Side-chain changes in a minibinder against a DsrE/DsrF-like protein

The target was a DsrE/DsrF-like family protein from Litorivicinus lipolyticus, possibly a single domain of it.

Target sequence: MVPLQAPSFTQLSNHNFDELSALLMRADDLARASNFSPVEPVTFVLHGDEINLFKRANYGVNQSLVDLAARLDAFKVIDVRVCETWLRDNQVAVTDLPPFVELVPFGPSFQAGLARSGAIPF

The binder was a 73-residue minibinder with two helices joined by a loop.

Starting sequence: EEEEEEEEEEEELLKYIKRYEKLEKIRNKWKYIWLNGDDVSEETWERIAKKYKKASKELREVREEIKEFLRKR

The predicted pose of the binder on its target:
Amino acid sequence: MVPLQAPSFTQLSNHNFDELSALLMRADDLARASNFSPVEPVTFVLHGDEINLFKRANYGVNQSLVDLAARLDAFKVIDVRVCETWLRDNQVAVTDLPPFVELVPFGPSFQAGLARSGAIPF
Amino acid sequence: EEEEEEEEEEEELLKYIKRYEKLEKIRNKWKYIWLNGDDVSEETWERIAKKYKKASKELREVREEIKEFLRKR
């Protein structure tokens, strides 16, 4: 059984801590199984209320989630992309988010672009 | 002779591990700065992001060096 090597991305419409943690843990498990071979990261496209889980003000409650994401980002296991439109609409400054995130202008368009380029759902 | 070679390999591995641990501490400094204080300026945020990314890149390089070192022995 040889896994498909295509890039992947999240299709999140889920906003809770447990669901996102499970996806991060799955990415971590896959990376460890490959001995952290250089592969394309799983792109996490955040464009809804799940972004609140990463806010500085919420770190005390969400520490385990944020720290796992930071570790996985550092090793290029994941790539966290945050919708700038959502931030603007919700009056959240990028400085309220961890410095490992990257902004995209509009999350849904960015996600659609990944799918058109051949990335598969994670 | 064999014992001496093994000791030198262990010393070299320890150097890689110490470098890795040092880089981890540097990479993790973003949290200390990001969480402290009332307001994090965009300038500060970008500075810690750059340092985080640089340390992360160096960590990935050291990890690959360790993997190669262990493969060769």

The site on the target included a largely nonpolar stretch from V94 to F100, the nearby K55, R56 and Y59, a helical surface running from D67 to F75, and a loop carrying N35 and F36. All structures and outcomes here were computed, and none was confirmed by experiment. Each step changed one or two binder residues in the running best, which at first was the starting design.

1. The W30F change in the first helix was expected to leave the complex about as strong as before. The tryptophan had rested against target A70, P98, P99 and F100, whereas the smaller phenylalanine found no steady partner. Binder G37 and I48 also lost contacts, and binder K53 gained a hydrogen bond to the backbone of target V101. The contacts did not explain why so many losses cost so little. W30 was kept.

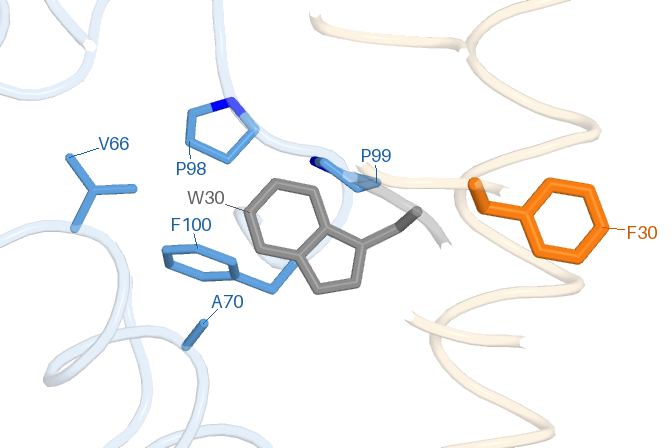
W30F beside target V66, A70, P98, P99 and F100, with the old side chain in gray, the new one in orange and target residues in blue. Throughout, dashed lines are the polar contacts of just the one model drawn; only those that persist from model to model count as bonds in the text.

2. The binder was altered by K31L, and its predicted grip on the target tightened. The lysine, in the first helix, had formed a salt bridge with target D67 and both packed against and hydrogen bonded to target Y59. Leucine exchanged these for contact with target P99. A nonpolar side chain may have suited this spot because it avoided the cost of stripping water from a charge. K31L was carried forward.

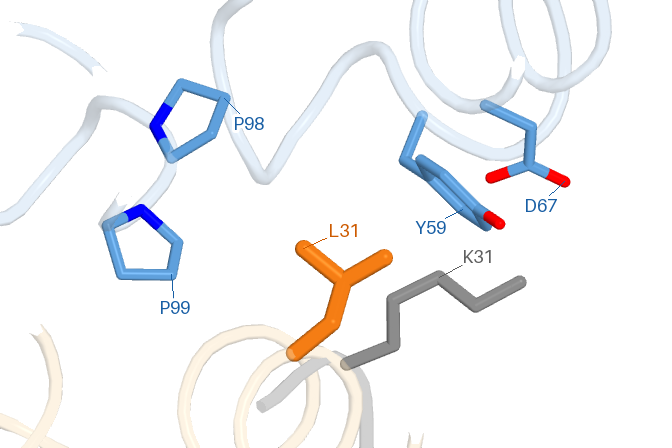
K31L with target Y59, D67, P98 and P99.

3. The modelled interaction of the Y32E and R60P variant lost a great deal of strength against the running best. Binder Y32 had only grazed target Y59, and glutamate made no lasting contact. Binder R60, in the second helix, had lain against target A74, F75 and K76 and hydrogen bonded to the A74 backbone; proline reached only F75. Proline also lacks the backbone NH that a helix needs, making it the likelier culprit, although the pair could not be separated. Both were dropped.

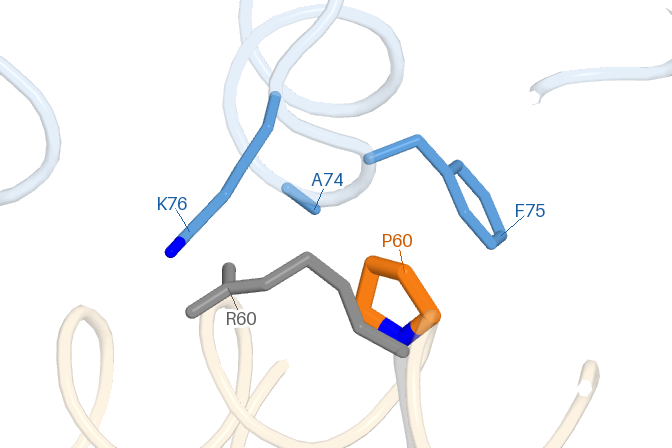
R60P with target A74, F75 and K76.

4. The variant with E42L and A49Y, both in the second helix, was compared with the running best, and its predicted binding was judged far worse. Position 42 shifted from target V94 to T95. At position 49, alanine had sat against target P99, while tyrosine instead touched and hydrogen bonded to target E102. The large ring may not have fitted beside P99, but the leucine could also have contributed. Neither was kept.

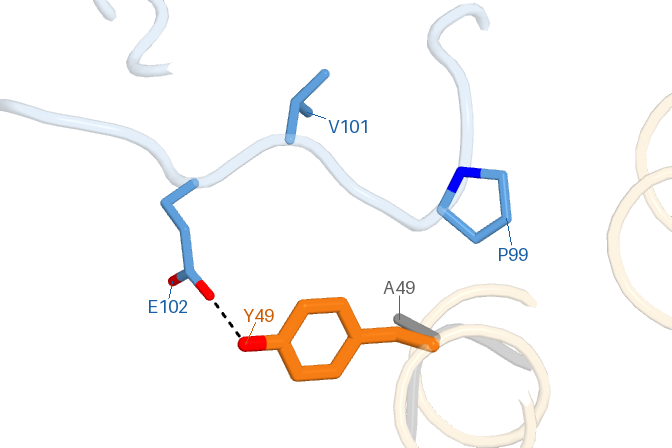
A49Y with target P99, V101 and E102.

5. The L31V and L35A variant was predicted to be a stronger binder than the running best. Position 31 moved from target P99 to Y59. Alanine at 35 still touched Y59, though its backbone no longer hydrogen bonded to target R56. Binder R27, W34 and V40 gained contacts with target R71, K55 and R56, respectively. Trimming two side chains a turn apart may have let the first helix settle more snugly. The pair was carried forward together.

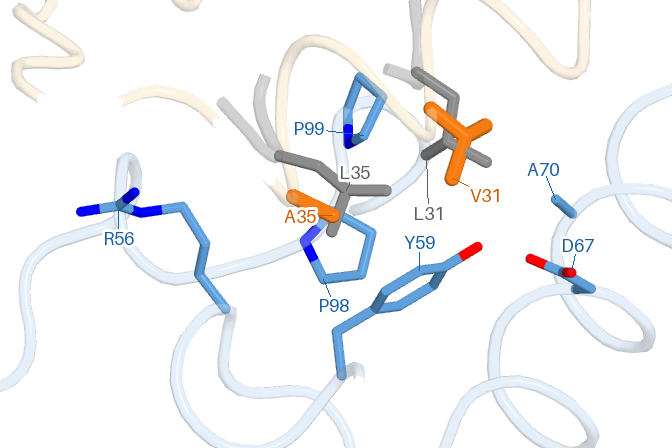
L31V and L35A with target R56, Y59, D67, A70, P98 and P99.

6. With V31T and W34H, computed affinity diminished sharply versus the running best. Threonine, similar to valine in shape but polar, lost the contact with target Y59. Histidine at 34, near the end of the first helix, kept the hydrogen bonds to the target backbone at T95 and L97 but no longer reached K55, D96 or P98. This suggested that hydrogen bonds could not make up for lost nonpolar surface, though neither change was tested alone. Both were discarded.

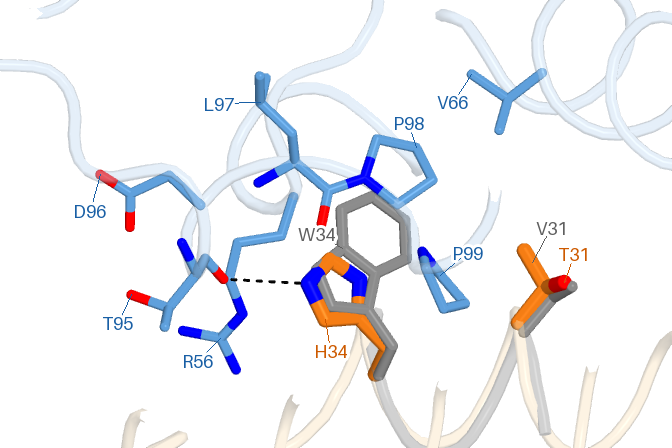
W34H and V31T with target R56, V66 and T95 through P99.

7. A49V was expected to leave the strength of the complex essentially unchanged. Valine touched target P99 just as alanine had. Binder W45 lost its contacts with target P98 and P99, while the backbone of binder V40 gained a hydrogen bond to target T95. A little extra bulk seemed tolerable here, perhaps at a neighbour's expense. A49 stayed.

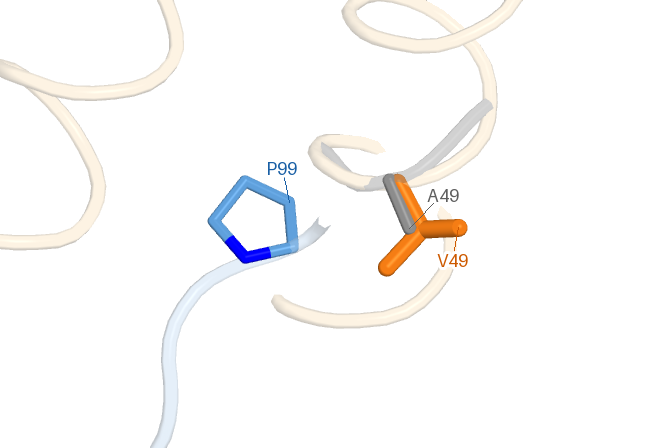
A49V with target P99.

8. The binder was altered by R60L, which loosened its modelled grip. Leucine held on to target F75 but gave up A74 and K76, including the hydrogen bond to the A74 backbone. Removing the positive charge near target K76 might have looked attractive, yet arginine's reach and hydrogen bonding apparently outweighed any repulsion. Since leucine suits helices, helix disruption was probably not the whole story in step 3. R60 was retained.

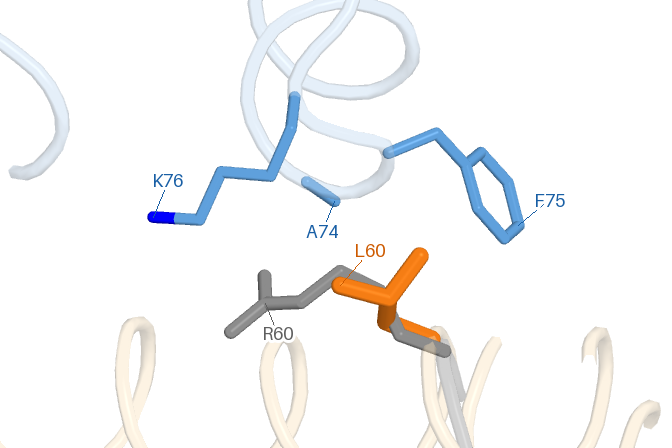
R60L with target A74, F75 and K76.

9. The predicted interaction of the N28H and K67N variant kept roughly the strength of the running best. Binder N28 had no regular partner, and histidine only brushed target Y59 and D67. Near the end of the second helix, position 67 traded a hydrogen bond to the target N35 backbone for one to target S37, plausibly an even exchange. Binder V31 and R63 lost contact with target Y59 and F36, respectively. Neither change was adopted.

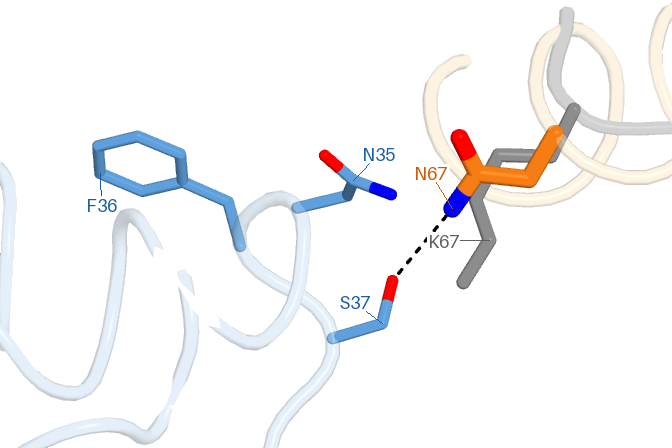
K67N with target N35, F36 and S37.

10. Against the running best, the computed binding of the G37E variant was judged about equivalent. This loop residue hydrogen bonded to target R56 through its backbone, which glutamate could do as well as glycine. The new acidic side chain formed no salt bridge with that arginine. G37 remained.

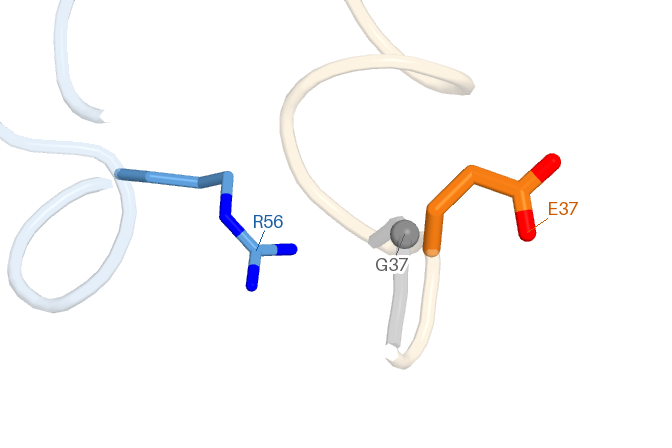
G37E with target R56.

11. The A49V and K67N variant was little different from the running best in predicted binding. Valine again met target P99, and binder W45 again lost target P98 and P99. This time asparagine at 67 preserved the hydrogen bond to the target N35 backbone, suggesting that either polar side chain could serve there. The pair was not kept.

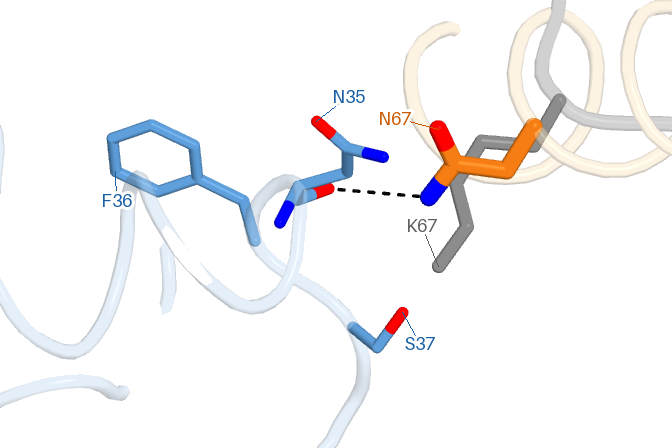
K67N beside target N35, F36 and S37.

12. With N36Y and Y52H, predicted affinity was more or less retained. The new tyrosine at the end of the first helix picked up target Y59. In the second helix, histidine at 52 stayed against target P99 and F100 but lost the hydrogen bonds to target D73 and the A70 backbone. The salt bridge from binder K53 to target E102 also disappeared. Either those polar contacts mattered little or gains elsewhere offset them. The running best stood.

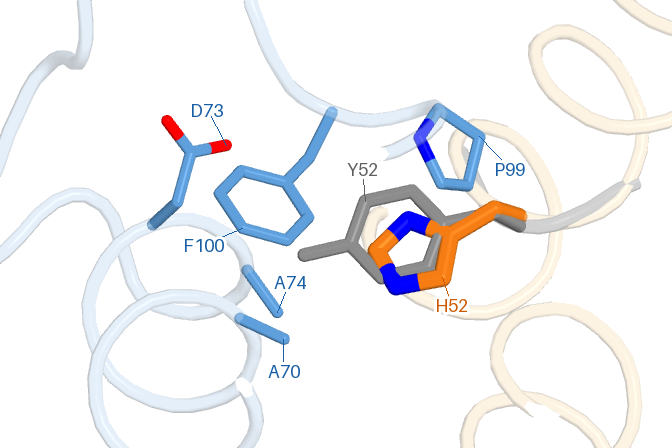
Y52H with target A70, D73, A74, P99 and F100.

13. W45F, early in the second helix, was expected to leave the complex about as stable as it was. Phenylalanine still covered target T95, P98 and P99, but lost its contact with V94 and the hydrogen bonds to the V94 and L97 backbone. An aromatic ring over the prolines therefore seemed sufficient, even without a hydrogen bond donor. W45 stayed in place.

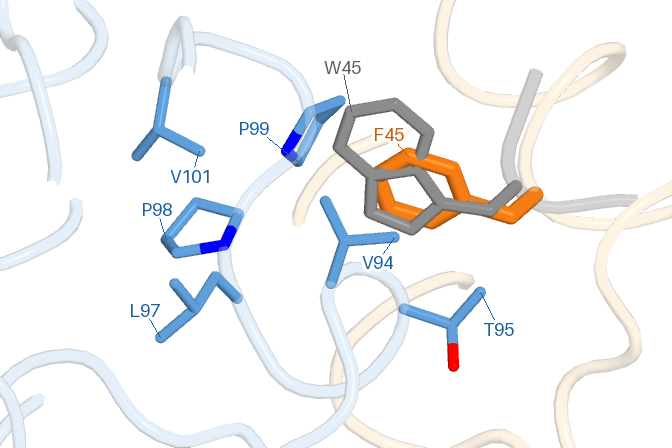
W45F with target V94, T95, L97, P98, P99 and V101.

14. The first helix was altered by Y20L and Y32K, and the modelled grip stayed much as it was. Leucine at 20 lost touch with target F75. Binder Y32 by now lay against target Y59 and hydrogen bonded to target Q63 and D67. Lysine kept the Y59 contact, added a hydrogen bond to it and formed a salt bridge with D67, which may have been a comparable arrangement. Neither change went forward.

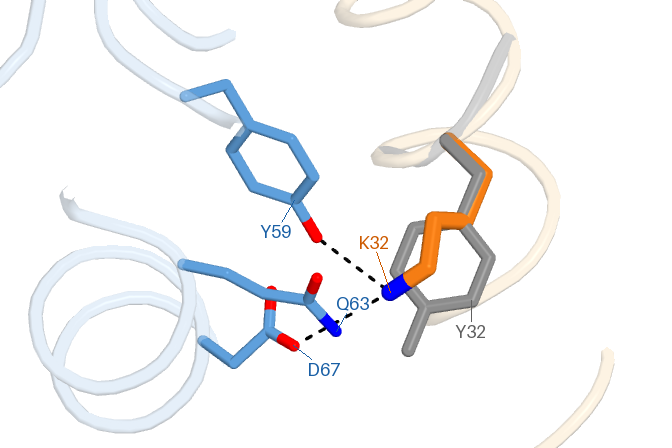
Y32K with target Y59, Q63 and D67.

15. The computed interaction of the W34Y and L59K variant lost much of its strength against the running best. Binder W34 had spanned target K55, R56 and D96 through P99, and binder L59, in the second helix, had rested on target F75. The variant could not be placed reliably on the target, so its new contacts were unknown. A smaller ring at 34, a charge beside F75, or both could have been responsible. Both were rejected.

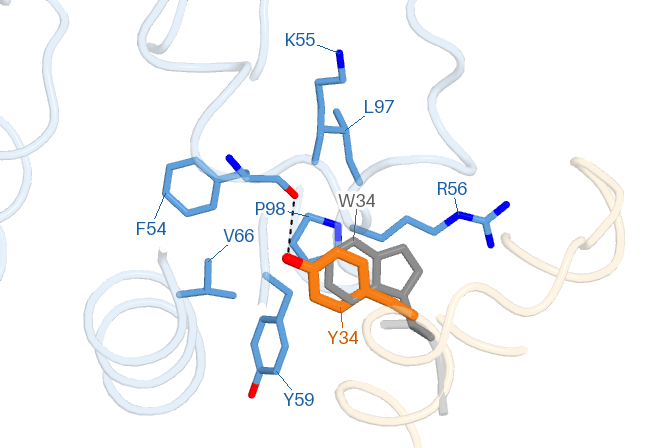
W34Y with target F54, K55, R56, Y59, V66, L97 and P98.

16. The E64A variant was compared with the running best, and its predicted binding was judged about the same. The glutamate, late in the second helix, had only skimmed target F36, and alanine made no steady contact, so there was probably little to lose. E64 was kept.

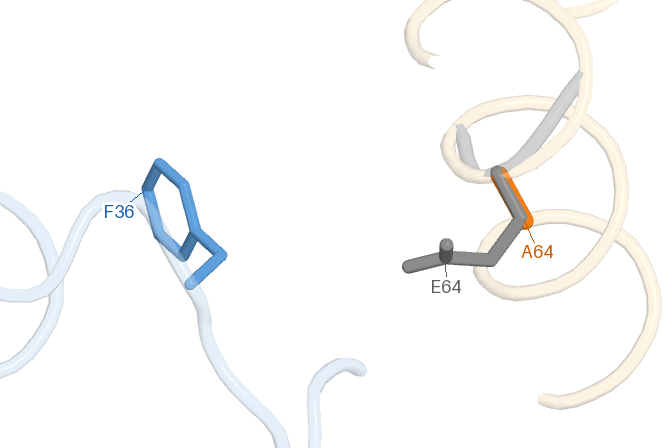
E64A with target F36.

The best design overall came from step 5. It differed from the start by K31V and L35A, was predicted to bind better, and had a confidently modelled interface.

Final sequence: EEEEEEEEEEEELLKYIKRYEKLEKIRNKWVYIWANGDDVSEETWERIAKKYKKASKELREVREEIKEFLRKR

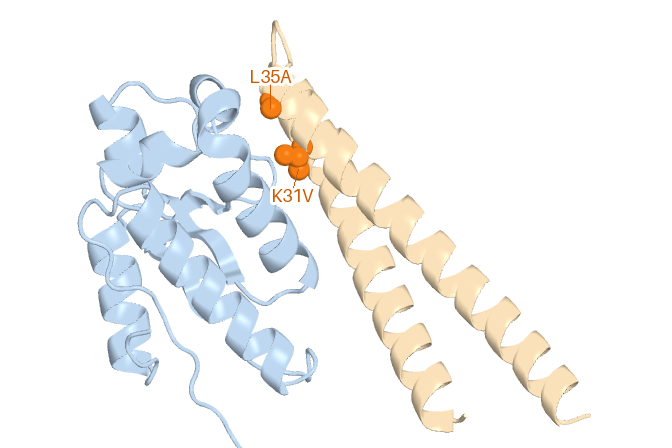
The final complex, with the target in pale blue, the binder in pale orange and the changed side chains, V31 and A35, as orange spheres.

For this target, the predictions favored tryptophan at binder position 34, bridging target K55 and R56 and the stretch around P98. Both variants that replaced it fared far worse, although each carried a second change. Beside it, they favored modest nonpolar side chains facing target Y59: leucine beat lysine at 31, and valine there with alanine at 35 did better still. On the second helix they favored arginine at 60, reaching the target A74 backbone. Rings at binder 45 and 52 and a small residue at 49 covered target P99, while binder L59 lay against target F75.

The predictions were tolerant of the substitutions tried at binder positions 30, 37, 45, 64 and 67, and several hydrogen bonds could be lost at little apparent cost. They argued against shortening R60 and, less certainly because the changes came in pairs, against a smaller ring at 34, a polar residue at 31, a bulky ring at 49, a charge at 59 or a proline within the second helix.